# Recognition of CD70 by a helical minibinder

A proline lies in one of the strands of human CD70, presenting a nonpolar ring amid aliphatic and charged side chains. The target here is the THD domain of CD70, and the binder is an 89-residue helical protein whose second and third helices face this surface.

Target sequence: DVAELQLNHTGPQQDPRLYWQGGPALGRSFLHGPELDKGQLRIHRDGIYMVHIQVTLAICSSTTASRHHPTTLAVGICSPASRSISLLRLSFHQGCTIASQRLTPLARGDTLCTNLTGTLLPSRNTDETFFGVQWV

Starting binder sequence: NPLSGDERVLIAAAGMIAVLEEQDDADSAHLAYFLRKVAQGLREGRSAPDPDAAADHLFRQLALLVRVLYADNEDARTRLLAIIEEASQ

Computed backbone of the complex, before any changes:
Amino acid sequence: DVAELQLNHTGPQQDPRLYWQGGPALGRSFLHGPELDKGQLRIHRDGIYMVHIQVTLAICSSTTASRHHPTTLAVGICSPASRSISLLRLSFHQGCTIASQRLTPLARGDTLCTNLTGTLLPSRNTDETFFGVQWV
Amino acid sequence: NPLSGDERVLIAAAGMIAVLEEQDDADSAHLAYFLRKVAQGLREGRSAPDPDAAADHLFRQLALLVRVLYADNEDARTRLLAIIEEASQ
Repeated sequence: DVAELQLNHTGPQQDPRLYWQGGPALGRSFLHGPELDKGQLRIHRDGIYMVHIQVTLAICSSTTASRHHPTTLAVGICSPASRSISLLRLSFHQGCTIASQRLTPLARGDTLCTNLTGTLLPSRNTDETFFGVQWV
Repeated sequence: NPLSGDERVLIAAAGMIAVLEEQDDADSAHLAYFLRKVAQGLREGRSAPDPDAAADHLFRQLALLVRVLYADNEDARTRLLAIIEEASQ
């Protein structure tokens, strides 16, 4: 099971979620095993996964780290609704790009959600903003 | 009478959950949750086509994760790996 996703769009006002897309028709992406459900990644096979994300902010300067409301990125399990858990939480303090990965168990039916909180928008370039999992 | 892959996973999951519940941290709770979901699926009849191969792979994955998560906790790491090793027979 493996997925490598590109950013589709950000959520509407007040919705910090990032919405993803992928598959053979898009190129530079793939989705084998996991499923996209309304732009969110859902796991179909129990196992240990490497979860990875990179986000680059579209209009950003080195001085954005001094802002009063820093931009943060969170990745977590958001479904089932009764069990949410944080997997990665990162802040854009000193730059315009963050990248991280985490080895984590994911169960069948888990949905991964990503939130970008703050006023800055992510780059849509597929080599600057991407999200994926690899069943190890 | 060797145990099937599914039986090995059920036994290992129960033993690992007991150790994980002693740790009182979010990573341990998450792994215990994962093991409970795996065990529940097996009890509901959701077995892989080759249960022995699936179990062997899961144990390799669990050993990898345990070494990373408990790199700085020798007691938990040793106890969890021993359970995994016994189940990998």

Every structure is predicted, and all binding outcomes are inferred from those models, never measured. Each step mutates the working design, the best binder so far.

## Step 1: p.Ala26Tyr

Binder Ala26, in helix 2, only grazes target Ile85. The bottom line on p.Ala26Tyr is that predicted binding is essentially unaffected, so alanine stays. The tyrosine lies against target Ile85 and Ser86 and hydrogen-bonds to the Ser86 backbone, but these added contacts bring no evident benefit.

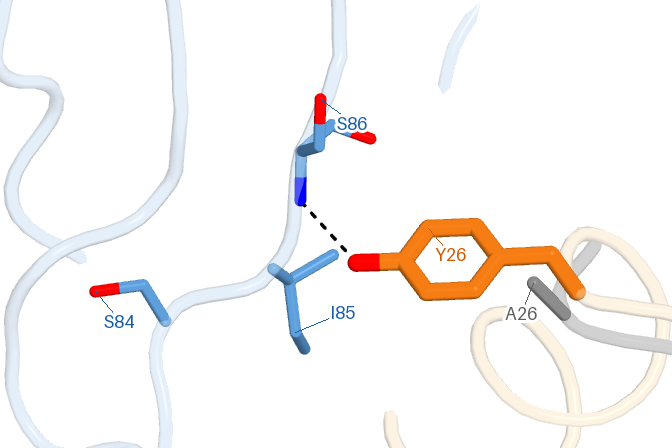
The p.Ala26Tyr site, with the old side chain gray, the new one orange, and target Ser84, Ile85 and Ser86 blue. In every panel, a dashed line is a polar contact in that particular model; the description keeps to bonds found in a majority of the models.

## Step 2: p.Tyr33Arg and p.His57Arg

Binder Tyr33, in helix 2, rests on target Arg83 and hydrogen-bonds to Asp110; binder His57, in helix 3, meets target Trp135. The predicted verdict on the pair is little change in binding, and it is not adopted. Arg33 contacts target Ile85 and forms a salt bridge with Asp110, while Arg57 adds a hydrogen bond to the target's Val136 backbone. Backbone bonds to target Ile48 and Arg108 disappear, so gains and losses may cancel.

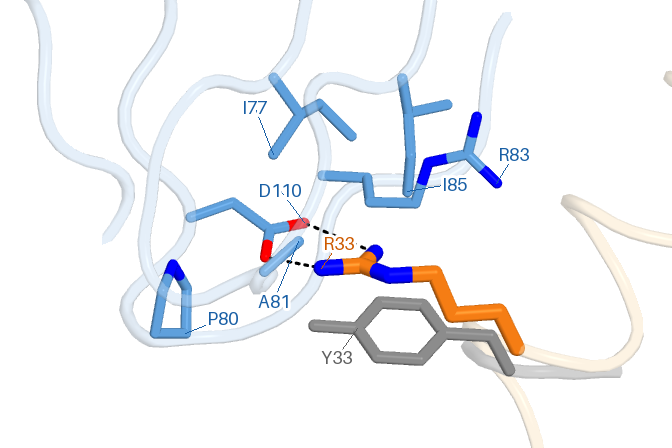
The p.Tyr33Arg site beside target Arg83, Ile85 and Asp110.

## Step 3: p.Tyr33Arg and p.Gln61Gly

The same mutation at 33 now accompanies replacement of Gln61, in helix 3, which touches target Ile48, Trp135 and Val136 and hydrogen-bonds to the Ile48 backbone. This variant is predicted to be affinity-preserving and is set aside. Gly61 scarcely reaches target Ile48, and Arg33 forms no salt bridge. New contacts between binder His57 and target Val136 may compensate.

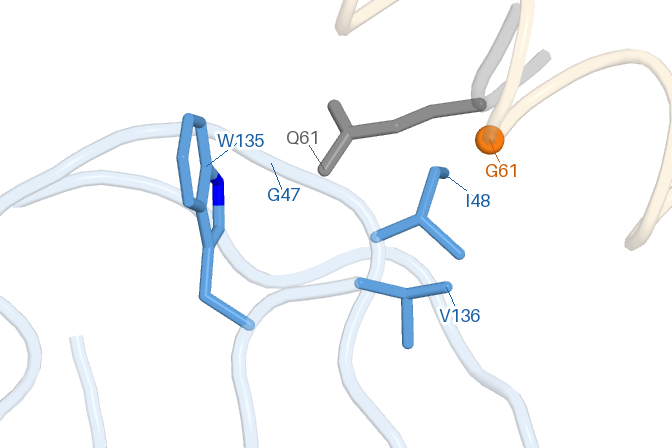
The p.Gln61Gly site with target Gly47, Ile48, Trp135 and Val136.

## Step 4: p.Phe34Leu, p.Lys37Tyr and p.Leu65Val

In helix 2, Phe34 nestles among target Asp46, Gly47, Pro105, Leu106 and Ala107, while Lys37 touches target Ala107 and bonds to the Arg108 backbone. In helix 3, Leu65 covers target Ile48, Leu103 and Pro105. The bottom line is far poorer predicted binding, and all three mutations are dropped. No reliable binding mode emerges. Shrinking two central hydrophobic residues plausibly hollows out the interface, although no single mutation can be blamed.

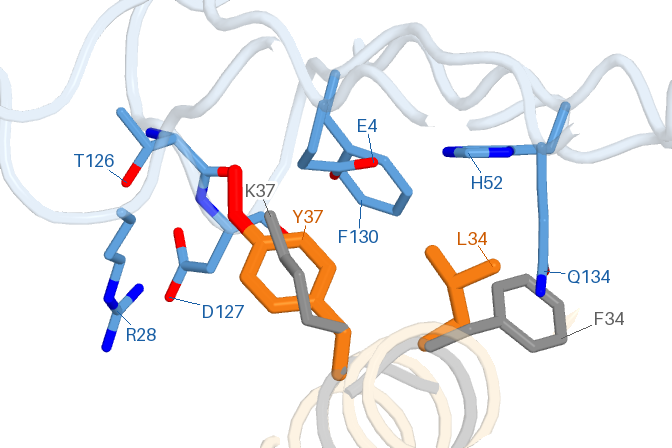
The p.Lys37Tyr and p.Phe34Leu sites, with the old binder superposed on the new pose, near target His52, Phe130 and Gln134.

## Step 5: p.Lys37Val

Lys37, the partner of target Ala107 and Arg108, now changes alone. The verdict on p.Lys37Val is roughly unchanged binding in the model, and lysine remains. Valine loses the backbone hydrogen bond and only brushes target Arg83 and Ala107, while binder Tyr33 picks up target Ser82. The lysine's contacts appear replaceable.

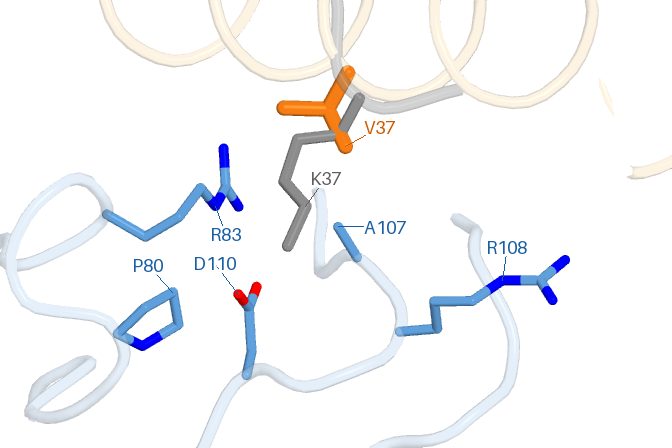
The p.Lys37Val site with target Arg83, Ala107 and Arg108.

## Step 6: p.Leu31Tyr

Leu31, in helix 2, sits against target Pro105. Variant p.Leu31Tyr is predicted to be strongly affinity-lowering and is discarded. The binder can no longer be placed with confidence. Probably the space beside the proline accommodates leucine but not a longer, rigid ring with a polar tip.

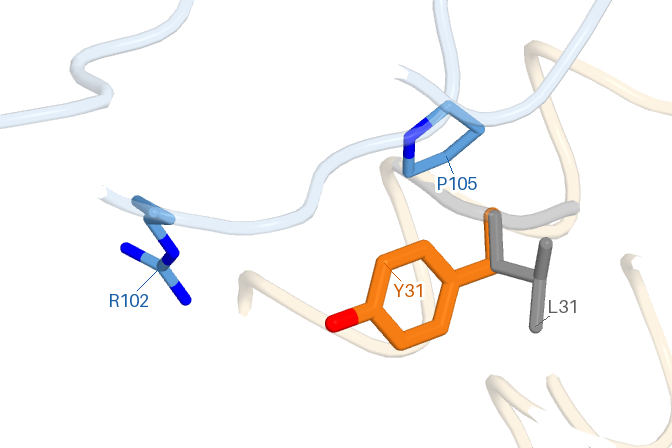
The p.Leu31Tyr site beside target Arg102 and Pro105.

## Step 7: p.Tyr33Arg

Tyr33, which contacts target Arg83 and Asp110, is mutated on its own. The bottom line on p.Tyr33Arg is improved predicted binding, and it enters the working design. Arg33 lies along target Ile85 and forms a salt bridge with Asp110, although binder Lys37 loses its bond to target Arg108. Arginine seems suited to this mixed surface, offering methylene groups to the isoleucine and positive charge to the aspartate. Its companion mutations in steps 2 and 3 apparently mask the benefit.

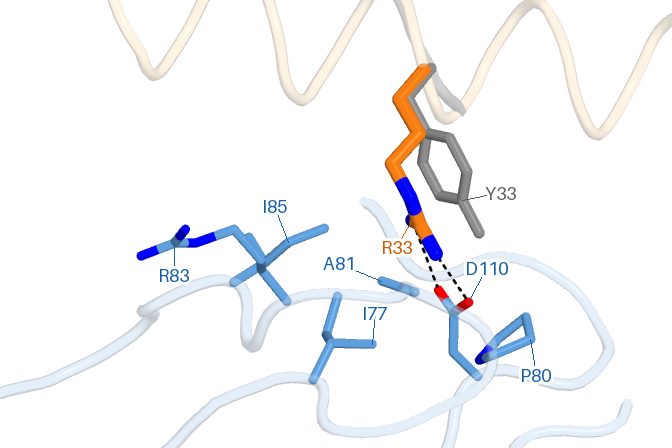
The p.Tyr33Arg site among target Ile77, Arg83, Ile85 and Asp110.

## Step 8: p.Asn1Gly and p.His57Arg

Asn1, in the binder's terminal loop, has no persistent target contact; His57 leans on target Trp135. The computed verdict is reduced binding, and the pair is rejected. Gly1 stays out of contact, while Arg57 keeps target Trp135 and bonds to the Val136 backbone. These contacts do not explain the decline, though step 2 also suggests a cost for Arg57 in this setting.

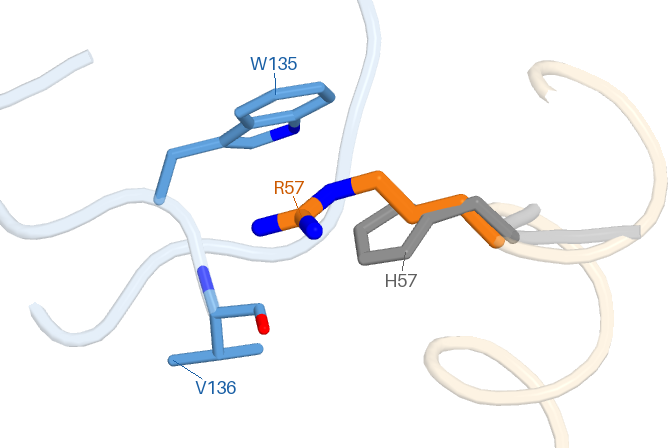
The p.His57Arg site with target Trp135 and Val136.

## Step 9: p.Thr78Ser

Thr78, in helix 4, makes no lasting contact with CD70. Variant p.Thr78Ser is modelled as affinity-preserving and is not retained. Serine is equally uninvolved, which probably explains the tolerance. Elsewhere, binder Arg46 gains a salt bridge to target Asp46, without apparent advantage.

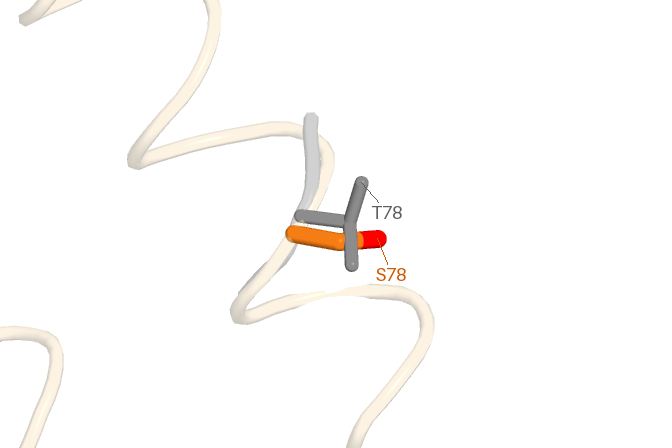
The p.Thr78Ser site, with no target residue near enough to draw.

## Step 10: p.Arg33Trp, p.Gln61Tyr and p.Val68Ile

Arg33 engages target Ile85 and Asp110; Gln61 fits among target Gly47, Ile48, Trp135 and Val136; Val68, in helix 3, skims target Leu103. The bottom line is much poorer predicted binding, so the working design stands. The model finds no dependable pose. Tryptophan cannot preserve the salt bridge, and the larger side chains may crowd the interface, but their effects cannot be separated.

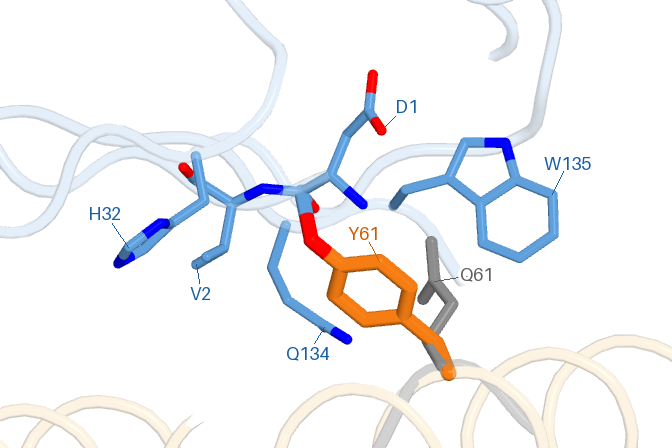
The p.Gln61Tyr site, with the old binder overlaid on the new pose, near target His32, Gln134 and Trp135.

## Step 11: p.Phe34Arg and p.Leu65Met

Binder Phe34 and Leu65 converge on target Pro105 and its neighbours. The verdict is sharply reduced binding in the prediction, and neither mutation is kept. The binder adopts another pose, with Arg34 pairing with target Glu128 and Met65 touching target Ile59, Cys60 and Thr64. As in step 4, disturbed hydrophobic packing is a likely cause, here perhaps aggravated by the cost of burying a charge.

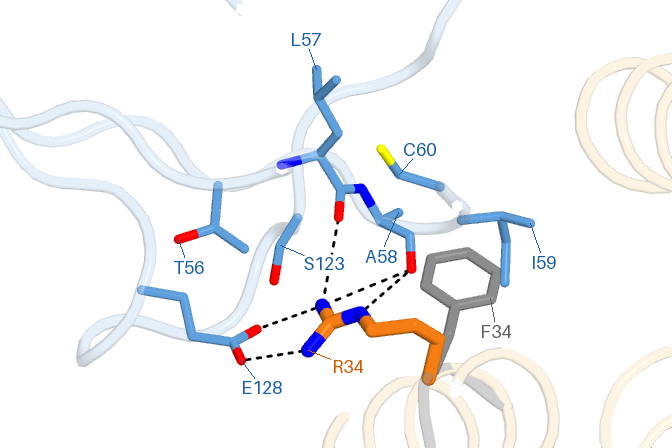
The p.Phe34Arg site, with the old binder superposed on the new pose, near target Leu57, Ala58, Ile59 and Glu128.

## Step 12: p.Lys37Arg and p.Gln61Gly

In the working design, Lys37 touches target Ala107 and pairs with Asp110, while Gln61 bonds to the target's Ile48 backbone. The variant is predicted to be affinity-lowering and is dropped. Arg37 bonds to the target's Arg108 backbone but approaches the like charge of target Arg83, and Gly61 makes little contact. Both salt bridges to target Asp110 vanish, which may account for the loss.

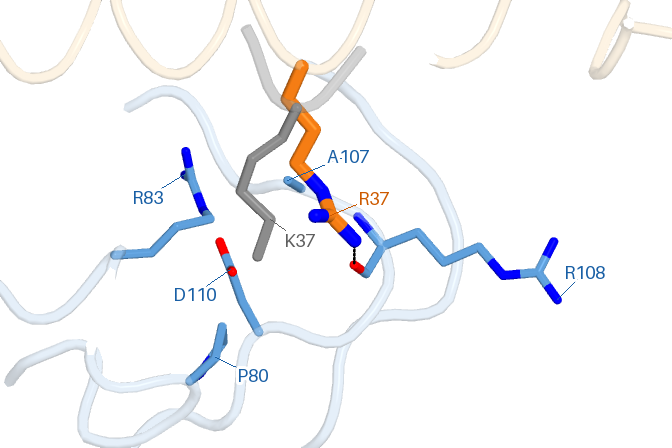
The p.Lys37Arg site with target Arg83, Arg108 and Asp110.

## Step 13: p.Lys37Arg

Lys37, beside target Ala107 and Asp110, is now the only residue replaced. The bottom line on p.Lys37Arg is about the same predicted binding, and lysine stays. The pose differs, however, leaving Arg37 in glancing contact with target Gln134 and Val136. The result therefore says little about whether arginine suits the original site.

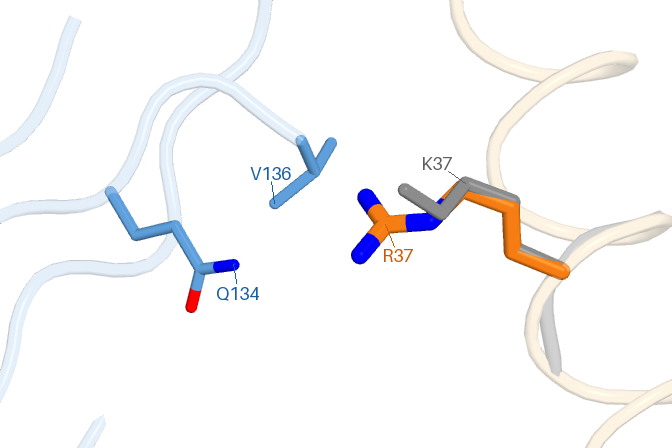
The p.Lys37Arg site, with the old binder overlaid on the new pose, near target Gln134 and Val136.

## Step 14: p.His57Arg and p.Gln61Gly

Binder His57 and Gln61 lie one helical turn apart, and both touch target Trp135. The verdict is improved predicted binding, and both mutations join the working design. Arg57 lies against target Trp135 and Val136 and hydrogen-bonds to both backbones, while Gly61 hardly meets target Ile48. Neither mutation shows a benefit in its earlier combinations, which suggests cooperation: removing the glutamine side chain may let arginine settle against the end of the target chain.

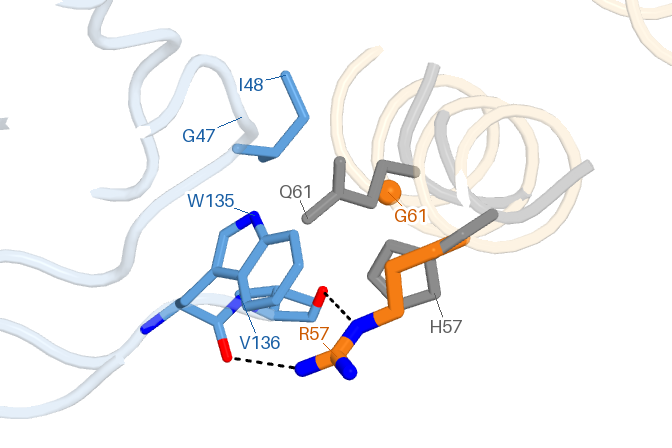
The p.Gln61Gly and p.His57Arg sites with target Gly47, Ile48, Trp135 and Val136.

## Step 15: p.Asn1Gly, p.Gly41Ser and p.Leu69Trp

Terminal Asn1 and Gly41, in helix 2, lack stable target contacts; Leu69, in helix 3, just reaches target Arg102. The variant is predicted to be affinity-enhancing, and all three mutations are carried forward. Trp69 spreads over target Arg102, Thr104 and Pro105 and hydrogen-bonds to the Leu103 backbone. Ser41 grazes target Asp46, and Gly1 remains free. The indole, a broad surface with a hydrogen-bond donor, is the likeliest contributor, but no variant isolates it.

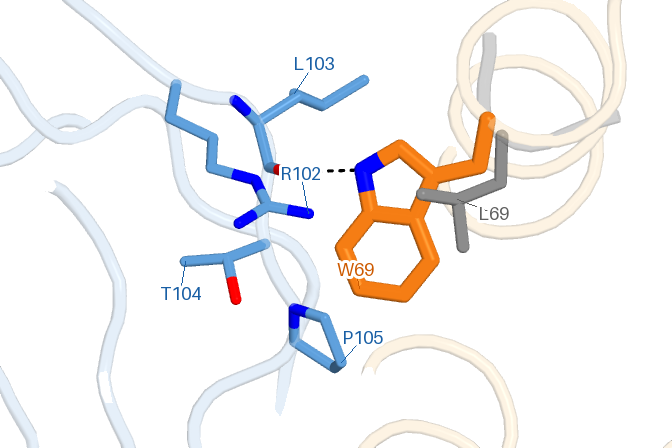
The p.Leu69Trp site with target Arg102, Leu103, Thr104 and Pro105.

## The resulting design

The best design combines p.Asn1Gly, p.Tyr33Arg, p.Gly41Ser, p.His57Arg, p.Gln61Gly and p.Leu69Trp. It is predicted to bind far better than the starting design, with a confidently modelled interface.

Final binder sequence: GPLSGDERVLIAAAGMIAVLEEQDDADSAHLARFLRKVAQSLREGRSAPDPDAAADRLFRGLALLVRVWYADNEDARTRLLAIIEEASQ

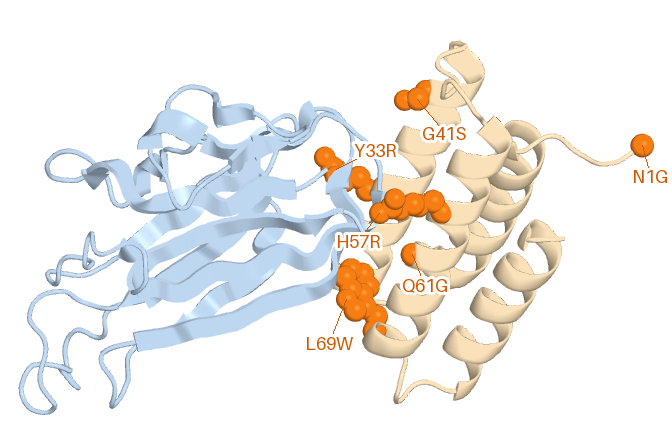
The whole final complex, with the target pale blue, the binder pale orange and the mutated side chains as orange spheres.

## What CD70 asks of a binder

The predictions favor a close-fitting hydrophobic cover over target Pro105, Ile48 and Leu103. Binder Leu31, Phe34 and Leu65 form its centre, extended by Leu62, Leu64, Val68 and Trp69. Binder His30 and Trp69 combine ring packing with hydrogen bonds to the target backbone.

Around this patch, the models favor complementary charge: binder Asp27 opposite target Arg102, and binder Arg33 and Lys37 opposite target Asp110, although the lysine appears less critical. At target Trp135 and Val136, they favor arginine at binder position 57 when glycine occupies 61.

The predictions argue against tyrosine at binder position 31, replacing 34 and 65 together with smaller or charged residues, and enlarging 33, 61 and 68 at once. Extra peripheral contacts, as at position 26, need not help. The favored binder keeps its central packing around the proline and treats neighbouring positions on a helix as a unit.